Biochemist: An arginine on a loop of the target meets both a backbone atom and an acidic side chain of our nanobody. The target is a DUF6894 domain-containing protein from Methylobacterium, possibly just one domain of it.

The target sequence is: MPVERYRFHCTDGEHAVIDRTGRWVRNPELIWSHAERVAREVMDSCGSQLDWSEWIVDIHDSKGRRAGMLNFTDVRDERQAA

The starting nanobody, numbered sequentially along the chain, is: QVQLVESGGGLVQAGGSLRLSCAASGSISSILMMGWYRQAPGKQRELVATIQDNGFTRYADSVKGRFTISRDNAKNTVYLQMNSLKPEDTAVYYCRHSQWYGDRFQSYWGQGTQVTVSS

This is the structural model for those sequences.
């Protein structure tokens, strides 16, 4: 499979954290694990106790088409993992 | 630009029902979500219900079981069915539309429609 650059934008529908760098991914199924990592990093950086229920990772492929959406509430955050 | 036209607000007695509509027009592109927010006098604007492009819905705890959000993708219109209305539902209800236009994130608000629930 060809390597493709995906964007992992985070948003609550009003504000967005734009992924200006992107990540190169060979196996498209890995976009989900990258999205989970992005969501965890955002929650860890801004405060895990905040209300994240409106937040998603909006995943775009190299052509800007939606490749997936991951709700922050669906990310399982292990209490001891950082 | 995107224009939002809200309709369906009004005065209703407690226990009654209303159906709000919000039609989006203009430069519609990669829609992320549409939804409804409300603001009562002296309070901050709060989420009521949202529906994402993938069909996922979210509701405020105070409206769960009474309100239902739905969307007609062909018309770029979002609806809010409001049942079992209570006086504490009295507020101005605002439609929101979020989308991507190329790499630019865009969020638009409607002008609001008044809902008044008398006891």
């Amino acid at each position: 499979m060809p390597v493709e650059r995906y964007r992992f934008h985070c948003t609550d529908g009003e504000h967005a954290v734009i992924d200006r760098t992107g990540r190169w991914v060979r196996n498209p199924e890995l976009i989900w694990s990258h999205a989970e990592r992005v969501a965890r990093e955002v929650m860890d950086s801004c405060g895990s106790q905040l209300d994240w229920s409106e937040w998603i990772v909006d995943i775009h492929d190299s052509k800007g088409r939606r490749a997936g959406m991951l709700n922050f509430t669906d990310v399982r955050d292990e209490r001891q993992a950082a | 630009q995107v224009q939002l036209v809200e309709s369906g607000g009004g005065l209703v007695q407690a226990g009654g029902s209303l159906r709000l509509s919000c039609a989006a027009s203009g430069s519609i592109s990669s829609i992320l979500m549409m939804g409804w927010y409300r603001q009562a006098p002296g309070k901050q604007r709060e989420l009521v219900a949202t529906i994402q492009d993938n069909g996922f819905t979210r509701y405020a705890d105070s409206v769960k079981g009474r309100f239902t959000i739905s969307r007609d993708n062909a018309k770029n219109t979002v609806y809010l069915q409001m049942n079992s209305l209570k006086p504490e539902d009295t507020a101005v209800y605002y439609c929101r539309h979020s989308q991507w236009y190329g790499d630019r994130f865009q969020s638009y608000w409607g002008q609001g429609t008044q809902v008044t629930v008398s006891s």

Structural biologist: That is target Arg66, met by the binder's CDR1 and CDR2 loops. CDR3 lies along target residues His9 to Ile18, and the framework reaches target Glu54. Every structure and outcome here is computed, not measured.

Biochemist: The first mutant changes binder serine 30 to asparagine and aspartate 103 to serine. Ser30 grazes target Arg66, and Asp103 has no steady partner. Is binding tightened or loosened?

Structural biologist: Tightened, by the prediction, so this becomes the incumbent, the design that further mutations build on. Asn30 hydrogen-bonds to target Arg66 and the Gly64 backbone, while Ser103 brushes target Ile18. The longer amide may reach better, though neither mutation is tested alone.

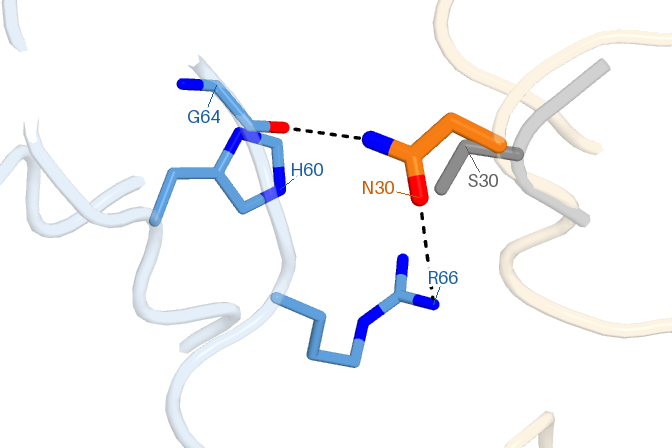
Serine 30 to asparagine, with the old side chain gray, the new one orange, and target His60, Gly64 and Arg66 blue. Each close-up shows one of several predicted models, with close polar atoms joined by dashes; some don't hold up in repeat predictions, and the text doesn't count them.

Biochemist: In CDR2, Gln52 and Asn54 touch target Met69, Gln52 bonds to target Asn71, and Asp53 forms the salt bridge with Arg66. With glutamine 52 to leucine, aspartate 53 to glutamine and asparagine 54 to tryptophan, would the binder hold more firmly?

Structural biologist: No, far less firmly in the prediction, and no reliable pose emerges. Giving up both the charge and the hydrogen-bonding amide at 52 is a plausible cause.

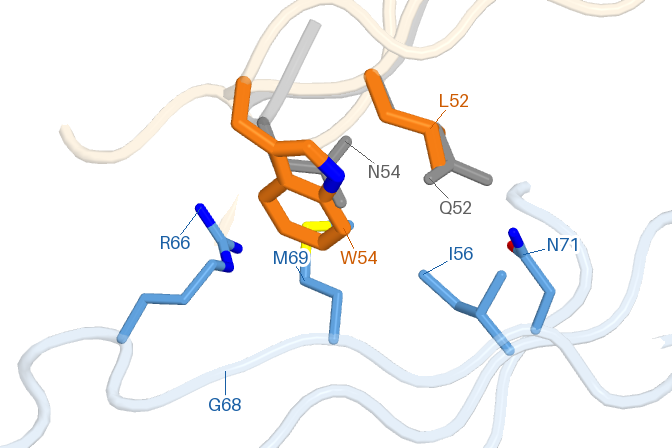
Glutamine 52 to leucine and asparagine 54 to tryptophan, overlaid on the earlier pose beside target Arg66, Met69 and Asn71.

Biochemist: Take phenylalanine 56 to asparagine, serine 98 to leucine and serine 107 to histidine. Phe56 rests on target Asn71, and both serines bond to the target's Gly13 backbone. Is this worth pursuing?

Structural biologist: No, it is predicted to bind far worse and cannot be placed with confidence. Larger residues may not fit so near the target backbone, although losing the Phe56 ring could also matter.

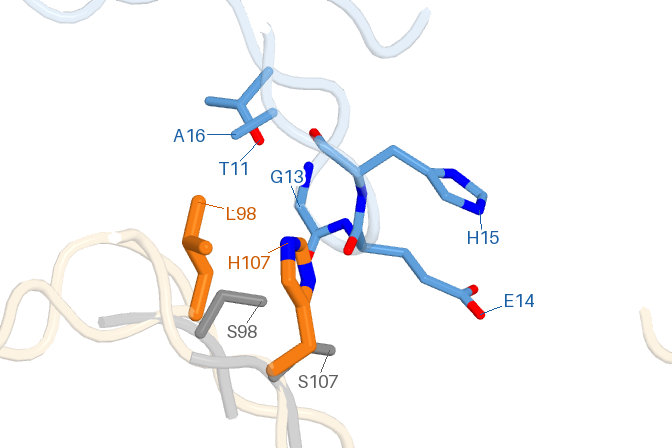
Serine 107 to histidine and serine 98 to leucine, overlaid on the earlier pose near target Gly13 and Glu14.

Biochemist: Phe105 in CDR3 covers target Thr11 and Gly13 through Ala16. Does phenylalanine 105 to histidine tighten or loosen binding?

Structural biologist: It loosens it greatly, as modelled. His105 keeps only target Ala16, and binder Asn30 and Tyr37 lose their hydrogen bonds to target Arg66 and Glu54. A smaller, more polar ring probably covers this patch poorly.

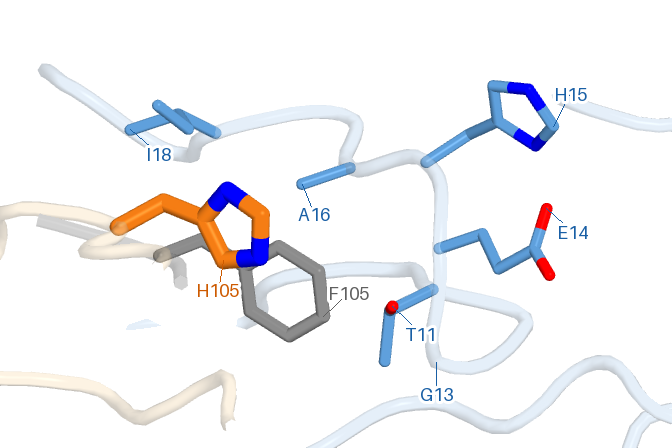
Phenylalanine 105 to histidine, with target Thr11, Gly13 and Ala16.

Biochemist: Suppose we have aspartate 53 to lysine and serine 98 to leucine, replacing partners of target Arg66 and Gly13. Would the hold be firmer?

Structural biologist: No, the computed hold is much weaker, with no dependable pose. Lysine puts a positive charge beside arginine, and leucine cannot supply serine's side-chain hydrogen bond. Either could be responsible.

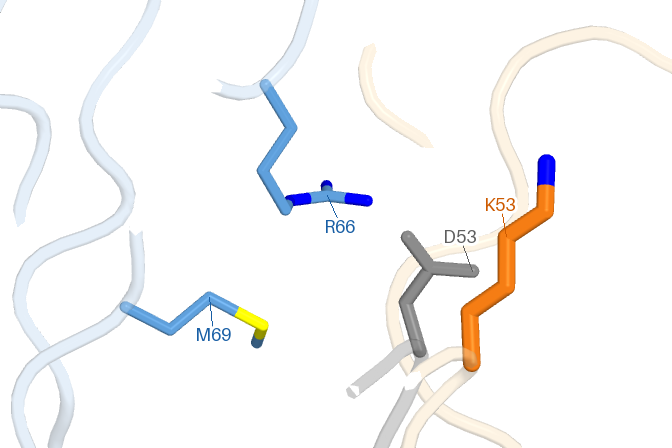
Aspartate 53 to lysine, overlaid on the earlier pose beside target Arg66 and Met69.

Biochemist: Binder Arg58 bonds to the backbone of target Ser53, and Phe105 still covers its patch. Is arginine 58 to lysine with phenylalanine 105 to asparagine worth pursuing?

Structural biologist: No, predicted binding is far worse and the placement uncertain. As with histidine, a smaller polar residue at 105 may sacrifice packing, but the lysine's share is unknown.

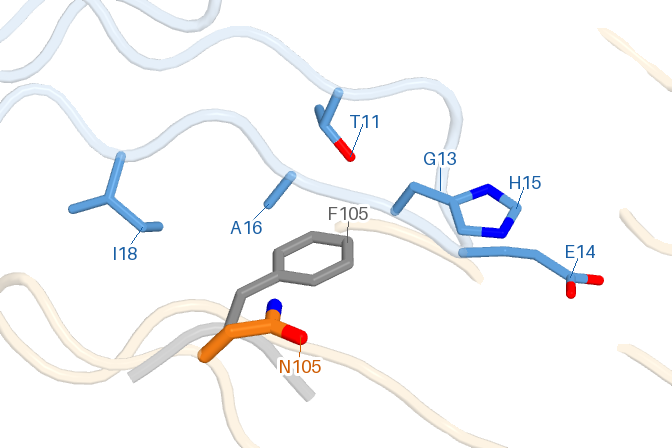
Phenylalanine 105 to asparagine, with target Thr11, Gly13 and Ala16.

Biochemist: And phenylalanine 105 to tyrosine, on that same stretch from target Thr11 to Ala16: tighter or looser?

Structural biologist: Tighter, the prediction says, making this the incumbent. Tyr105 packs against target His9, Thr11, Ala16, Ile18 and Asp58, and hydrogen-bonds to Asp58, which binder Trp100 stops doing. Tyrosine seems to preserve aromatic packing while offering the carboxylate a hydroxyl.

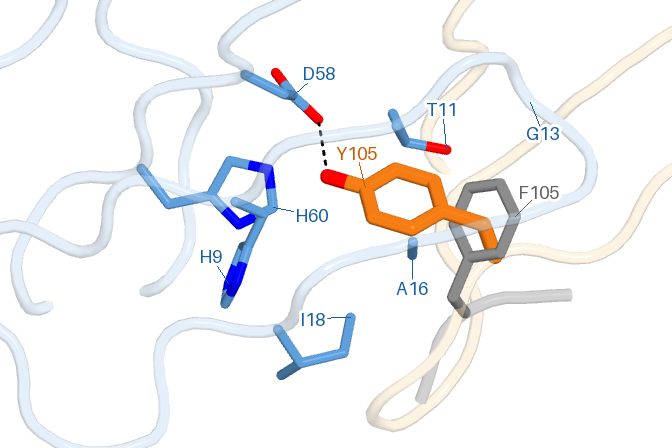
Phenylalanine 105 to tyrosine, with target His9, Thr11, Ala16, Ile18 and Asp58.

Biochemist: Binder Asn54 leans on target Met69. Would asparagine 54 to arginine give a firmer grip?

Structural biologist: No, the expected grip is about the same, so the incumbent stays. Arg54 keeps that contact and bonds to the target backbone at Arg66 and Ala67. The cost of desolvating and ordering a long, charged side chain may cancel the gain.

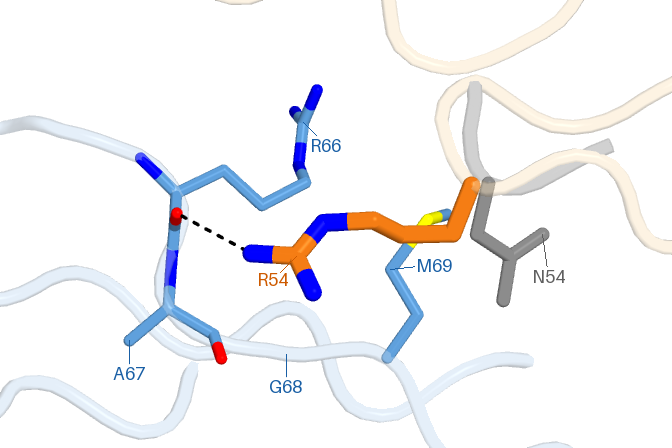
Asparagine 54 to arginine, with target Arg66, Ala67, Gly68 and Met69.

Biochemist: Gln52 now touches target Ile56 as well as Met69 and Asn71, and Asp53 pairs with target Arg66. Is glutamine 52 to asparagine with aspartate 53 to serine worth following up?

Structural biologist: No, it binds worse in the model. Asn52 retains only Met69, and the new serine hydrogen-bonds to Arg66 without a salt bridge. Shorter reach and lost charge are both reasonable explanations.

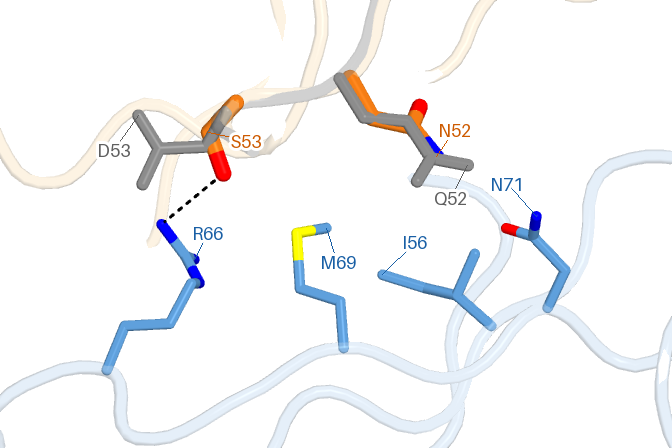
Glutamine 52 to asparagine and aspartate 53 to serine, with target Ile56, Arg66, Met69 and Asn71.

Biochemist: Consider leucine 32 to aspartate, phenylalanine 56 to tryptophan and serine 98 to threonine. Leu32 sits against target Thr11, Ile56, Asp58 and Met69, Phe56 skims target Asn71, and Ser98 bonds to target Gly13. Tightened or loosened?

Structural biologist: Sharply loosened, by the prediction. Asp32 abandons that packing for a backbone bond to target Arg66, Trp56 lies on target Gly68 and Met69, and Thr98 touches Gly13 without the hydrogen bond. I suspect a carboxylate is unwelcome on a largely nonpolar patch beside target Asp58, but the mutations are confounded.

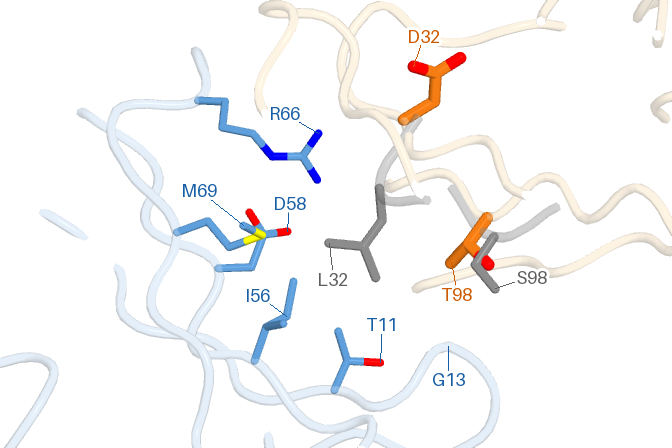
Leucine 32 to aspartate and serine 98 to threonine, with target Thr11, Gly13, Ile56 and Asp58.

Biochemist: Ile31 bonds through its backbone to target Arg66, Asn54 touches target Met69, and Tyr101 has no lasting contact. With isoleucine 31 to valine, asparagine 54 to leucine and tyrosine 101 to serine, would the binder hold more firmly?

Structural biologist: Yes, more firmly as computed, and all three enter the incumbent. Val31 keeps the backbone bond, Ser101 stays clear of the target, and Leu54 spreads over target Arg66, Gly68 and Met69. That broader nonpolar packing may explain it, though no mutant isolates it.

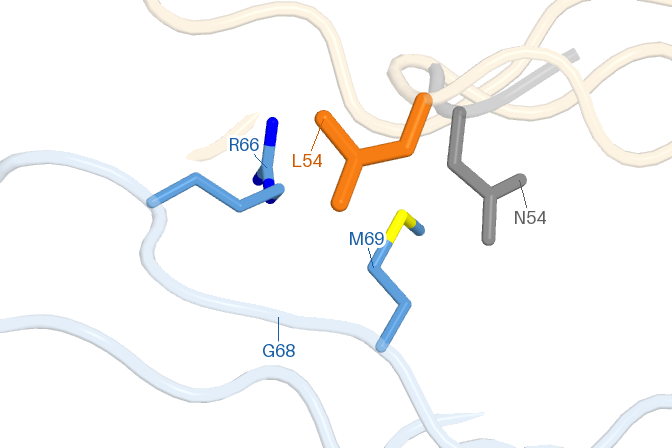
Asparagine 54 to leucine, with target Arg66, Gly68 and Met69.

Biochemist: What about valine 31 to glycine, leucine 32 to serine and tyrosine 105 to phenylalanine? The old residues engage the target's Arg66, Ile56 patch and Asp58, respectively. Is it worth pursuing?

Structural biologist: No, it is expected to bind far worse, and no trustworthy pose appears. Glycine may slacken CDR1, serine offers little packing, and phenylalanine lacks the hydroxyl. Their shares cannot be separated.

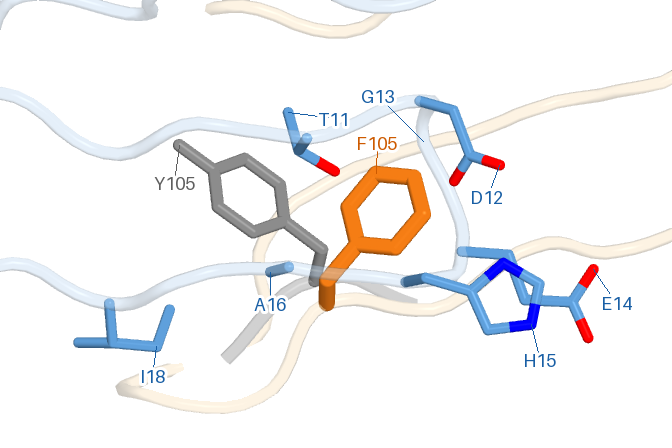
Tyrosine 105 to phenylalanine, overlaid on the earlier pose near target Thr11, Ala16 and Ile18.

Biochemist: Tyrosine 105 to isoleucine replaces the ring that reaches target His9, Ile18 and Asp58. Does binding tighten or loosen?

Structural biologist: It loosens, in the model. Ile105 settles on target Gly13 through Ala16, and binder Trp100 regains its bond to Asp58. Nonpolar bulk apparently cannot replace tyrosine's reach and hydroxyl.

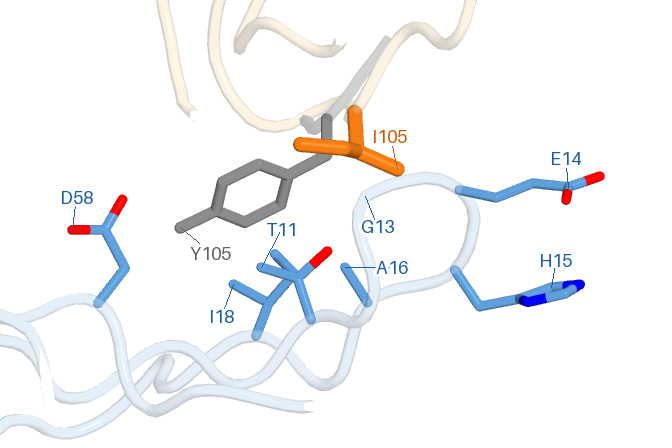
Tyrosine 105 to isoleucine, with target Gly13, Ala16 and Asp58.

Biochemist: Would leucine 32 to histidine, amid target Thr11, Ile56, Asp58 and Met69, make the hold firmer?

Structural biologist: No, the predicted hold is far weaker. His32 gains a hydrogen bond to Asp58 but loses Thr11 and Met69, while binder Asn30 and Gln52 lose their bonds to target Arg66 and Asn71. In line with the aspartate and serine mutants, this spot seems to favor nonpolar fit over an added polar bond.

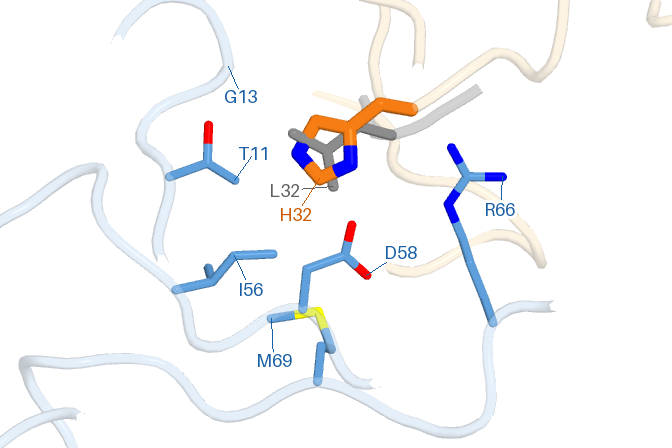
Leucine 32 to histidine, with target Thr11, Ile56, Asp58 and Met69.

Biochemist: Gln106 in CDR3 only grazes target Gly13. Is glutamine 106 to histidine worth pursuing?

Structural biologist: Not for binding, which is predicted to be about unchanged, so the incumbent stands. His106 is just as peripheral, which probably explains it, although binder Ser107 regains a bond to the Gly13 backbone.

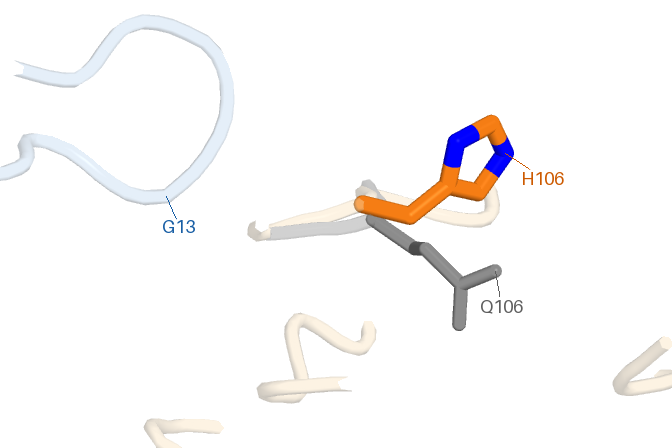
Glutamine 106 to histidine, with target Gly13.

Biochemist: Leu54 covers target Arg66, Gly68 and Met69, and Tyr105 bonds to target Asp58. With leucine 54 to glutamate and tyrosine 105 to phenylalanine, is binding tighter or looser?

Structural biologist: Much looser, as computed, with no settled pose to inspect. Position 54 accepts asparagine and arginine, so polarity alone is an unlikely cause. The negative charge, the missing hydroxyl or both may be at fault.

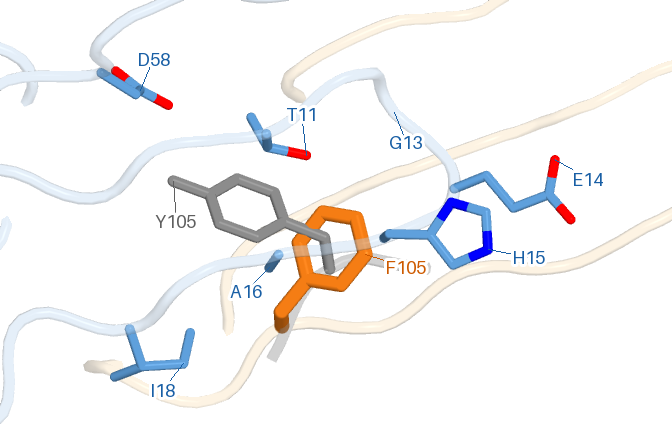
Tyrosine 105 to phenylalanine, with target Thr11, Ala16, Ile18 and Asp58.

Biochemist: Asn30 and Asp53 both engage target Arg66, while Met33 now has no stable contact. Would asparagine 30 to serine, methionine 33 to glycine and aspartate 53 to asparagine hold more firmly?

Structural biologist: No, far less firmly by the prediction. Ser30 only brushes target Gly64 and Arg66, and Asn53 rests on target Met69 with no salt bridge. Binder Arg58 gains one with target Glu54, but Leu32 loses some packing. A weaker clasp on Arg66 may combine with a floppier CDR1.

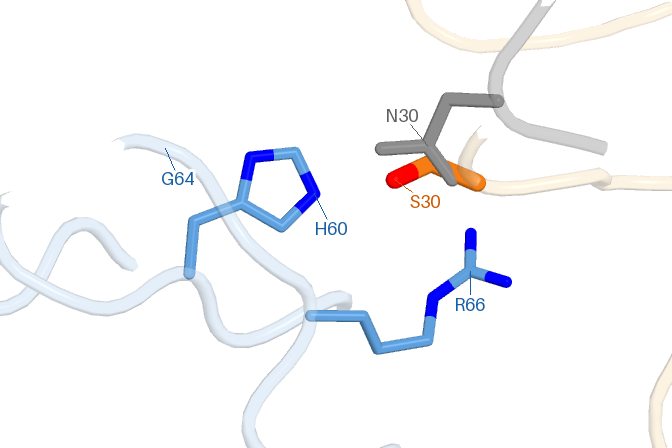
Asparagine 30 to serine, with target His60, Gly64 and Arg66.

Biochemist: Which design comes out best overall?

Structural biologist: The incumbent carrying Asn30, Val31, Leu54, Ser101, Ser103 and Tyr105. It is predicted to bind far better than the start, with a confidently modelled interface.

Its sequence is: QVQLVESGGGLVQAGGSLRLSCAASGSISNVLMMGWYRQAPGKQRELVATIQDLGFTRYADSVKGRFTISRDNAKNTVYLQMNSLKPEDTAVYYCRHSQWSGSRYQSYWGQGTQVTVSS

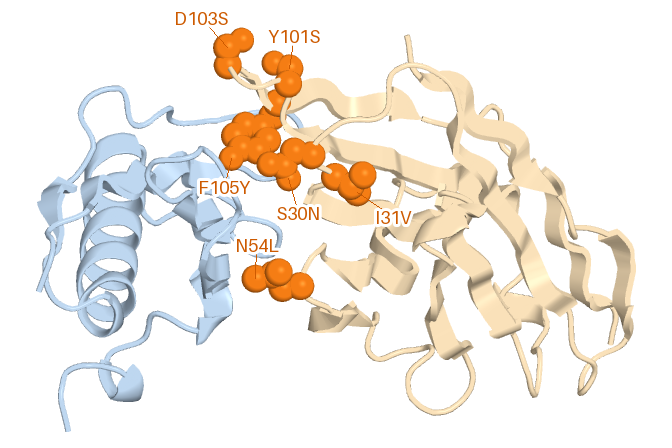
The whole final complex, with the target pale blue, the binder pale orange, and side chains that differ from the start as orange spheres.

Biochemist: So what does this target want from a binder?

Structural biologist: The predictions most clearly favor tyrosine at 105, packing across target His9, Thr11, Ala16 and Ile18 while bonding to Asp58, and leucine at 32 against target Ile56 and Met69. On evidence from combined mutations, they favor surrounding target Arg66 with an amide at 30, the backbone of 31, an acid at 53 and leucine at 54. They also favor glutamine at 52 to reach target Asn71 and a small serine at 98 against target Gly13. Binder Trp100 packs against target His9, Ile18 and His60, and binder Tyr37, Leu47 and Arg96 meet target Glu54, though no mutant tests these.

They argue against small or polar replacements for Leu32 and against shorter side chains at 105. More tentatively, they warn against enlarging 98 or removing the negative charge at 53. An extra hydrogen bond is no guarantee of better predicted binding, especially when it costs packing.